Target: VanZ family protein from Omnitrophica bacterium, MPDKSGYIRFLKFWLPVYLYAGLIFIYSAQSSVAFVPEILYGDKLLHFVEYAILGYLIARAAKNSSSLQLRAHFRIFAVSLASLYGLSDEFHQYFVPGREVEILDALADAAGAVFGQMFLRA

Starting binder, a nanobody (VHH) numbered sequentially from its first residue: QVQLQESGGGLVQAGGSLRLSCKASGITLSEYTNTWYRQAPGKERELVALISTLGDSDTVDSVKGRFTISRDNVQNTVYLEMNNLKPEDTAVYYCNAKNLATGEEYWGQGTQVTVSS

This is the structural model for those sequences.
Amino acid sequence: MPDKSGYIRFLKFWLPVYLYAGLIFIYSAQSSVAFVPEILYGDKLLHFVEYAILGYLIARAAKNSSSLQLRAHFRIFAVSLASLYGLSDEFHQYFVPGREVEILDALADAAGAVFGQMFLRA
Amino acid sequence: QVQLQESGGGLVQAGGSLRLSCKASGITLSEYTNTWYRQAPGKERELVALISTLGDSDTVDSVKGRFTISRDNVQNTVYLEMNNLKPEDTAVYYCNAKNLATGEEYWGQGTQVTVSS
């Protein structure tokens, strides 16, 4: 029988990461942000919050990994992966009509990820 | 009820050795990933070594070659053999048992290890 422990870990920890990253991508691929009905000033706050959530989810998944390296370095892994995802998302926006590539969005993404992973205990 | 009881801590001079033990009751340790953590004063708790349900073990780079984790399934005990101890190894050492599939997790109370220079 195949070992189901890896499957359960994926569903509990990594699937939320992939689903949330997909939601970020779908939102980023739209030419308009009309689906954000109530927001404080600045798209930078939105980037910060989005990537705080993503950074938290990645950190949670890494902390619960079977890999010693991921568990030992879960904070750095989470910030690095979330930040790279944010950079790739900025690159993708080059191909979306009506969207602009902004370096400050990438900085907000990284800052969000740092903040989000802080909610996990070591 | 589940209990993890650490023992074997104490004061030792730099270069010395200690063997920590973690005896479990209420669970079978071989069904969990067993991990030793440590927390030095003013620092975040950090992973030191683990042994999987399959018996595969690993240690973090800072203690590689000096610390060895092992498990005795008959005694239901996990060990941390610490050799060539350094003052930076001073910390409270915690035993952890975690089912990585379900997240079920147990902690011991910790045992103090102090390495004097």
């Amino acid at each position: 029988m195949p070992d189901k422990s890896g499957y359960i870990r994926f569903l509990k920890f990594w699937l939320p990461v992939y689903l949330y990253a997909g939601l970020i991508f779908i939102y980023s691929a739209q030419s308009s942000v009309a689906f954000v009905p109530e927001i404080l000033y600045g798209d930078k706050l939105l980037h910060f919050v989005e990537y705080a959530i993503l950074g938290y989810l990645i950190a949670r998944a890494a902390k619960n990994s079977s890999s010693l390296q991921l568990r030992a370095h879960f904070r750095i892994f989470a910030v690095s992966l979330a930040s790279l995802y944010g950079l790739s998302d900025e690159f993708h926006q080059y191909f979306v009509p009506g969207r602009e590539v902004e370096i400050l969005d990438a900085l907000a993404d990284a800052a969000g990820a740092v903040f989000g992973q802080m909610f996990l205990r070591a | 009820q589940v209990q993890l009881q650490e023992s074997g801590g104490g004061l030792v001079q730099a270069g010395g050795s200690l063997r920590l033990s973690c005896k479990a009751s209420g669970i079978t340790l071989s069904e969990y990933t067993n991990t030793w953590y440590r927390q030095a004063p003013g620092k975040e708790r950090e992973l030191v070594a683990l042994i999987s349900t399959l018996g595969d073990s690993d240690t973090v780079d800072s203690v590689k070659g000096r610390f060895t984790i092992s498990r005795d399934n008959v005694q239901n005990t996990v060990y941390l053999e610490m050799n060539n101890l350094k003052p930076e190894d001073t910390a409270v050492y915690y035993c952890n048992a975690k089912n990585l599939a379900t997240g079920e997790e147990y902690w011991g109370q910790g045992t103090q290890v102090t390495v004097s220079s």

Every structure and every binding outcome described here is computed; none has been measured in a laboratory.

## Design 1: Thr53Ser/Glu105Gln

Note on Thr53Ser/Glu105Gln, made in the starting nanobody, which serves as the first incumbent: predicted binding goes down. Binder residue 53 lies in CDR2 and residue 105 near the end of CDR3. Neither Thr53 nor Glu105 has a lasting contact with the target, and the model cannot place Ser53 or Gln105 with confidence. One mutation trims a small polar side chain and the other removes a negative charge, but the contacts do not explain the loss. Both mutations are dropped, and the starting nanobody remains the incumbent.

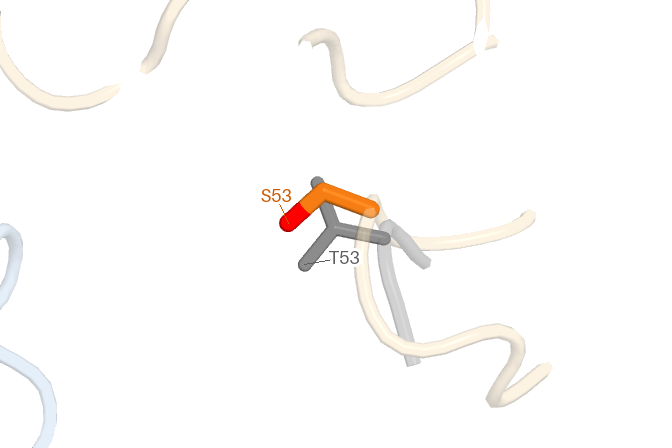
Close-up of Thr53Ser, with the old side chain in gray and the new one in orange; target residues, blue in these close-ups, are all too far away to be drawn. Each close-up shows one of several predicted models, with close polar atoms joined by dashes; only those that persist from model to model count as bonds in the text.

## Design 2: Ala101Ile/Gly103Glu

It is Ala101Ile/Gly103Glu that is being evaluated, and the resulting nanobody is predicted to be a tighter binder of the target than the incumbent. Both positions are in CDR3. Ala101 rests against Ser5 and Ile8 of the target; Ile101 keeps those contacts, reaches Arg9 as well, and its backbone hydrogen-bonds to Lys12. Gly103 has no steady partner, whereas Glu103 lies against target Phe13 and Asn64. Nearby, the binder's Leu100 now touches Asn64. A likely reason is size, since both new side chains cover more of the target than the ones they replace. The mutations arrive together, so neither can take the credit alone. Both are carried forward.

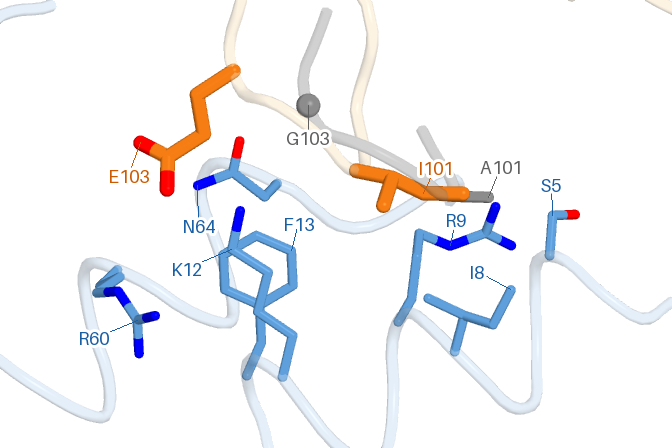
Close-up of Ala101Ile/Gly103Glu, with target residues Ser5, Ile8, Arg9, Lys12, Phe13, Arg60 and Asn64.

## Design 3: Leu50Val

With Leu50Val, this nanobody is predicted to grip the target better than the incumbent. Residue 50 is in CDR2, facing the target's Leu68. Leu50 sits against both Leu68 and Arg71, while the shorter Val50 keeps only the contact with Leu68. The change preserves a greasy side chain opposite a greasy partner, which may be what matters here. Even so, the contact list shrinks while the prediction improves, so the contacts do not account for the gain. Val50 joins the incumbent.

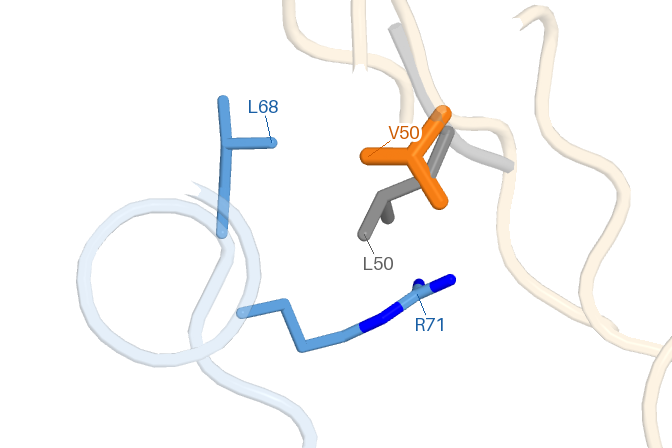
Close-up of Leu50Val beside target residues Leu68 and Arg71.

## Design 4: Lys98Tyr

For Lys98Tyr, predicted binding to the target is lower than for the incumbent. Lys98, in CDR3, hydrogen-bonds to Asn64 of the target. Tyr98 only grazes Asn64 and Lys12. The surroundings change too: the binder's Val60 now meets Leu68, and its Leu100 leaves Asn64 for Ile8 and Arg9, but Tyr37 loses its hydrogen bond to Arg71 and Ile101 loses Ser5. The likely cost is the polar link to Asn64, which the bulky aromatic side chain does not replace. Lys98 stays in the incumbent.

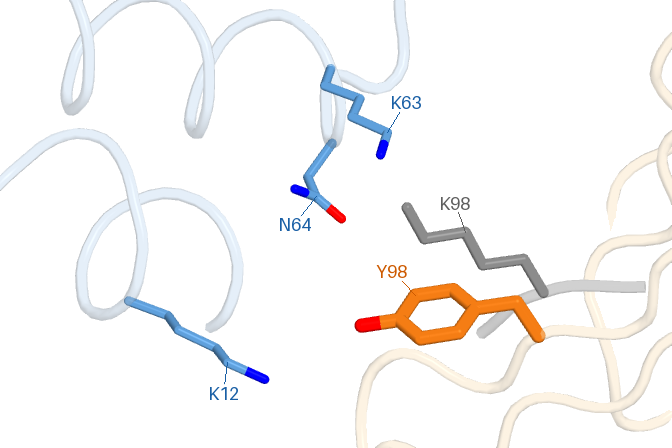
Close-up of Lys98Tyr near target residues Lys12, Lys63 and Asn64.

## Design 5: Thr35Lys

Note on Thr35Lys: predicted binding goes down, and by a large margin. Thr35 is in CDR1, where it hydrogen-bonds to the target's Arg71. Lys35 has no such bond and makes only a faint contact with Gln69, in a model where the nanobody sits differently on the target. Like charges repel, so a lysine facing Arg71 probably disfavors the original arrangement. Thr35 is retained.

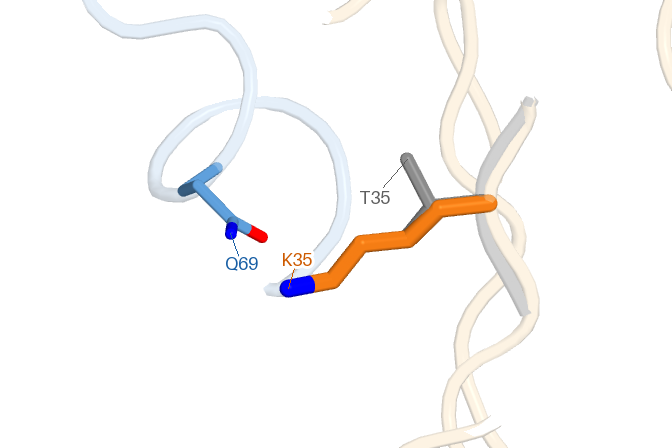
Close-up of Thr35Lys near target residue Gln69, with the old binder laid onto the new pose.

## Design 6: Thr33Tyr/Thr35Trp

It is Thr33Tyr/Thr35Trp that is being evaluated, and the resulting nanobody is predicted to be a far looser binder of the target than the incumbent. Both positions are in CDR1. Thr33 has only a marginal contact with target Arg71, and Thr35 hydrogen-bonds to it. Tyr33 instead lies against Ser66, and Trp35 against Leu68 and Arg71. Several polar links vanish, including the hydrogen bonds from the binder's Tyr37 to Arg71 and from its Glu103 to Asn64, and Lys98 ends up close to Arg71, where like charges meet. Two large aromatic side chains probably crowd a space that suits small ones, though the pair cannot be separated. Both threonines remain.

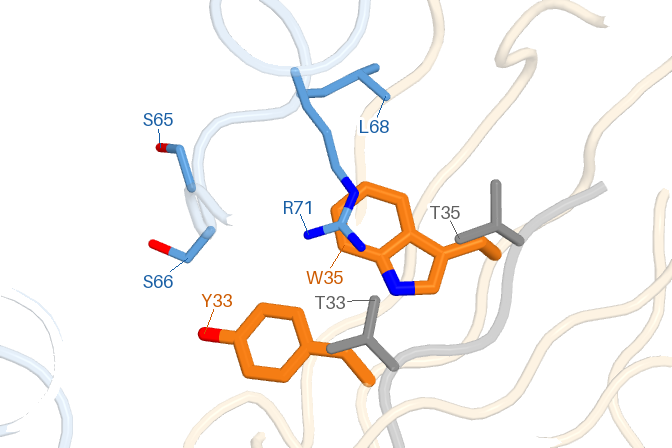
Close-up of Thr33Tyr/Thr35Trp with target residues Ser65, Ser66, Leu68 and Arg71.

## Design 7: Leu100Asp

With Leu100Asp, this nanobody is predicted to grip the target much worse than the incumbent. Leu100 is in CDR3 and rests on the target's Asn64. Asp100 gives up that contact for a salt bridge with Arg9. Elsewhere, the binder's Tyr37 loses its hydrogen bond to Arg71, and Glu103 loses both its contact with Phe13 and its hydrogen bond to Asn64. The opposite charges do pair, but the new salt bridge seemingly cannot make up for the other contacts that disappear. Leu100 is kept for now.

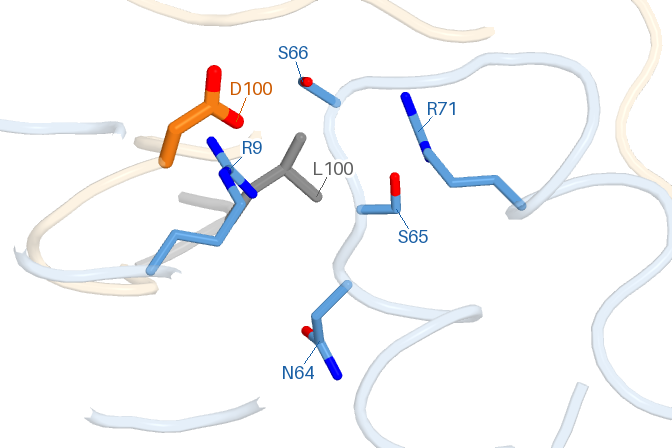
Close-up of Leu100Asp with target residues Arg9, Asn64, Ser65, Ser66 and Arg71.

## Design 8: Leu100Gly

For Leu100Gly, predicted binding to the target is far lower than for the incumbent. This is the same CDR3 position, where Leu100 covers target Asn64. Gly100 has no side chain to do so, and the model does not settle on a trustworthy position for it. The loss of side-chain bulk is the simplest explanation. The incumbent still carries Leu100.

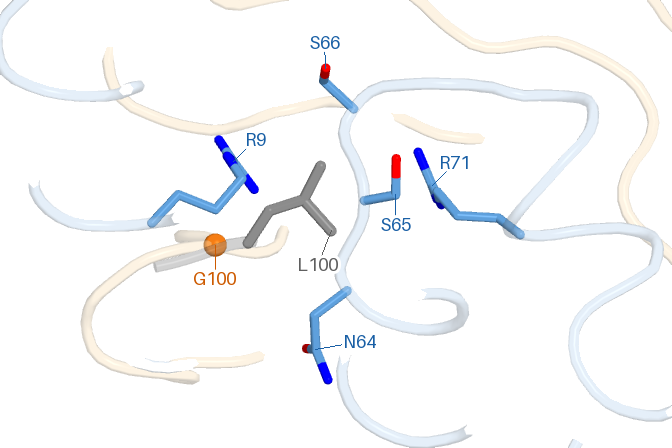
Close-up of Leu100Gly with target residues Arg9, Asn64, Ser65, Ser66 and Arg71.

## Design 9: Leu100His

Note on Leu100His: predicted binding goes up. Where Leu100 only rests on the target's Asn64, His100 forms a hydrogen bond with it and also lies against Arg9. In exchange, the binder's Glu103 loses its own hydrogen bond and packing contact with Asn64. Histidine is both polar and aromatic, so it can plausibly bond to Asn64 and cover Arg9 at once, which leucine cannot. His100 enters the incumbent.

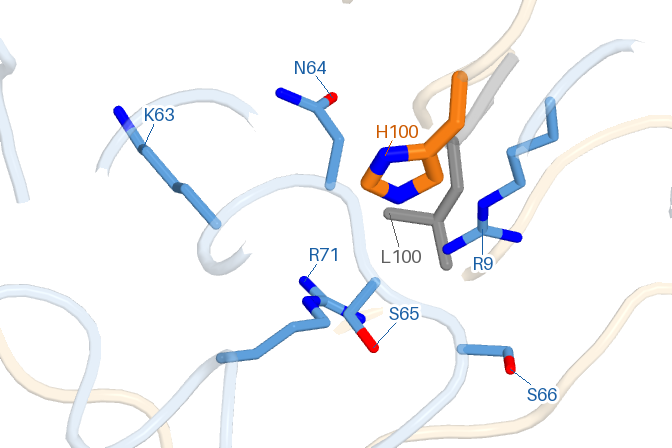
Close-up of Leu100His with target residues Arg9, Lys63, Asn64, Ser65, Ser66 and Arg71.

## Design 10: Lys98Leu/Ile101Leu

It is Lys98Leu/Ile101Leu that is being evaluated, and the resulting nanobody is predicted to be a far looser binder of the target than the incumbent. In CDR3, Lys98 hydrogen-bonds to target Asn64, while Ile101 touches Ser5, Ile8 and Arg9 and bonds to Lys12 through its backbone. Neither replacement is placed with confidence. Leu98 cannot hydrogen-bond through its side chain, which probably contributes. How much is due to Leu101, a side chain of similar size and greasiness to the original, stays open. Lys98 and Ile101 are both kept.

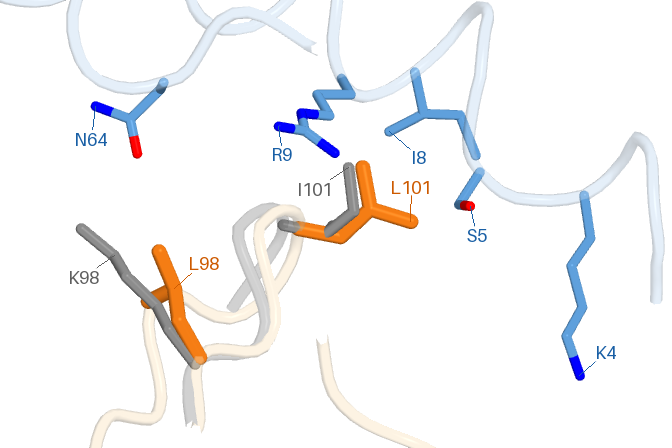
Close-up of Lys98Leu/Ile101Leu, laid onto the earlier design's pose, with target residues Lys4, Ser5, Ile8, Arg9 and Asn64.

## Design 11: His100Asn

With His100Asn, this nanobody is predicted to grip the target much worse than the incumbent. His100 packs against Arg9 and hydrogen-bonds to Asn64, both on the target; Asn100 merely skims Arg9. The binder's Arg45 gains a contact with Ala122, but Tyr37 loses its hydrogen bond to Arg71, and Ile101 loses both Arg9 and its backbone bond to Lys12. Asparagine is polar but smaller and has no ring, so polarity alone is apparently not enough here. His100 is retained.

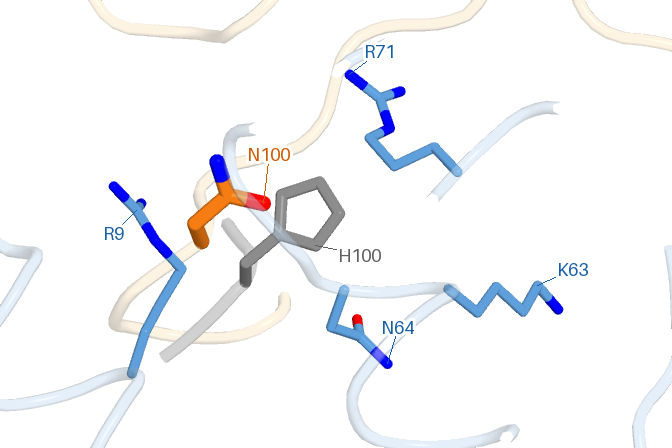
Close-up of His100Asn with target residues Arg9, Lys63, Asn64 and Arg71.

## Design 12: Ile101Asp

For Ile101Asp, predicted binding to the target is far lower than for the incumbent. Ile101 sits in CDR3 against the target's Ser5, Ile8 and Arg9, with a backbone hydrogen bond to Lys12. Asp101 has no reliable position in the model. A charged side chain is a poor match for greasy Ile8, and the positive residues nearby evidently do not compensate. Ile101 stays.

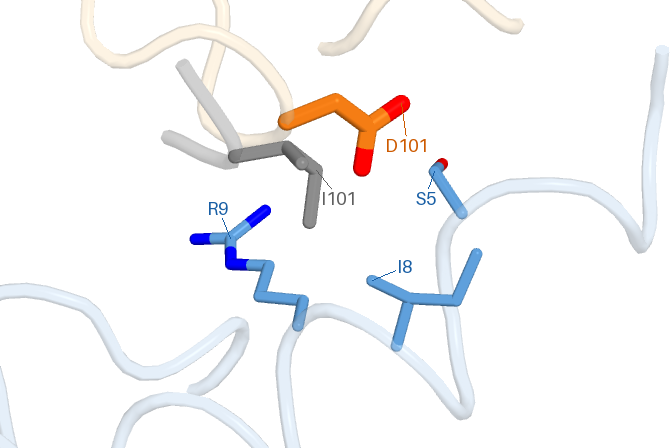
Close-up of Ile101Asp, laid onto the earlier design's pose, with target residues Ser5, Ile8 and Arg9.

## Design 13: His100Glu

Note on His100Glu: predicted binding goes down sharply. Glu100 exchanges the histidine's packing on target Arg9 and hydrogen bond to Asn64 for a salt bridge with Arg9. The nanobody shifts on the target, Thr35 and Tyr37 both lose their hydrogen bonds to Arg71, and Ile101 loses Arg9. As with Asp100, pairing charges with Arg9 seems too little to offset what goes missing around it. The incumbent keeps His100.

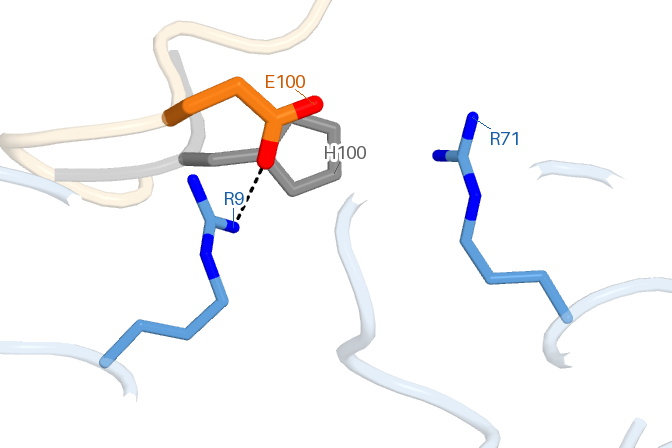
Close-up of His100Glu with target residues Arg9 and Arg71, the old binder laid onto the new pose.

## Design 14: Val50Ala/Glu103Asp

It is Val50Ala/Glu103Asp that is being evaluated, and the resulting nanobody is predicted to be about as tight a binder of the target as the incumbent. In CDR2, Val50 makes slight contact with target Leu68 and Arg71, while Ala50 meets Met1. In CDR3, Glu103 forms a salt bridge with Lys12 and covers Phe13; the shorter Asp103 keeps the salt bridge but not Phe13. The binder's Leu47 and Asp58 gain contacts with Ala72 and Met1. Retaining the negative charge opposite Lys12 may help hold binding steady, although the two mutations could also offset each other. With no gain predicted, neither is carried forward.

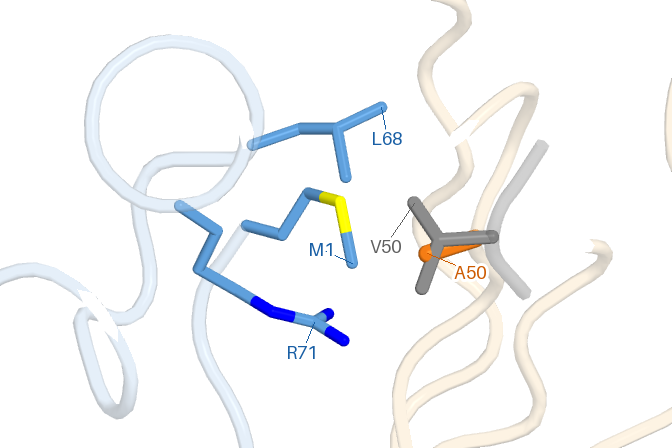
Close-up of Val50Ala with target residues Met1, Leu68 and Arg71.

## Design 15: Thr35Asp

With Thr35Asp, this nanobody is predicted to grip the target about the same as the incumbent. In CDR1, Thr35 hydrogen-bonds to the target's Arg71, and Asp35 forms a salt bridge with it instead. A negative charge naturally suits arginine, which fits the contrast with Lys35, yet the exchange brings no predicted advantage. Thr35 remains in the incumbent.

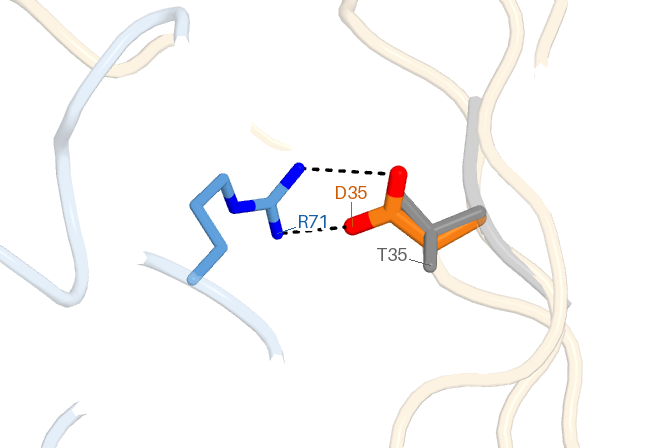
Close-up of Thr35Asp beside target residue Arg71.

## Design 16: His100Gly/Glu103Gln

For His100Gly/Glu103Gln, predicted binding to the target is far lower than for the incumbent. His100 touches target Arg9 and bonds to Asn64, and Glu103 pairs with Lys12 and covers Phe13. Neither Gly100 nor Gln103 is confidently placed. Glycine removes the side chain and glutamine removes the negative charge, so both could plausibly hurt. Gly100 alone also did badly in place of leucine, but the share due to Gln103 is not isolated. Neither mutation is kept.

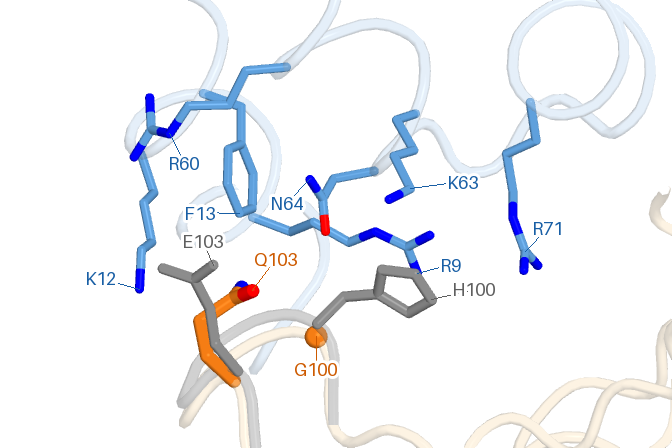
Close-up of His100Gly/Glu103Gln, laid onto the earlier design's pose, with target residues Arg9, Lys12, Phe13, Arg60, Lys63, Asn64 and Arg71.

## Best design

The best design overall is the incumbent from Leu100His. It differs from the starting nanobody by Leu50Val, Leu100His, Ala101Ile and Gly103Glu, and is predicted to bind far better, through an interface modelled with moderate confidence.

Best binder: QVQLQESGGGLVQAGGSLRLSCKASGITLSEYTNTWYRQAPGKERELVAVISTLGDSDTVDSVKGRFTISRDNVQNTVYLEMNNLKPEDTAVYYCNAKNHITEEEYWGQGTQVTVSS

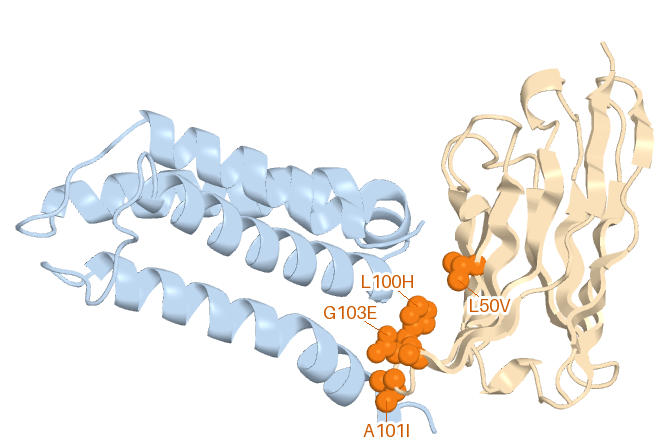
The whole final complex, with the target in pale blue, the binder in pale orange, and the side chains that differ from the start as orange spheres.

## What this target wants from a binder

The predictions favor a CDR3 that meets the target's Ser5 to Phe13 stretch and Asn64 with a different kind of side chain at each position. Position 100 is the most thoroughly tested: histidine does best, leucine is second, and glycine, aspartate, asparagine and glutamate all fall far behind, so a salt bridge with Arg9 is no substitute there. Position 101 favors greasy isoleucine and disfavors aspartate; leucine failed only alongside Lys98Leu, so its own effect is unknown. Position 98 favors lysine over tyrosine, with leucine doubtful for the same reason. At position 103 an acid facing Lys12 looks suitable, but every mutation there came with another.

In CDR1, position 35 favors a small polar or acidic residue facing Arg71. Lysine is best avoided, and tryptophan fared badly when paired with Tyr33. In CDR2, position 50 favors valine over leucine, and alanine appears tolerable in combination with Asp103.

The framework also contributes to the final model: Tyr37 bonds to Arg71, Glu44 pairs with Arg75, and Leu47 covers Leu68 and Arg71. None of these three was mutated, so keeping them is a cautious choice rather than a tested one.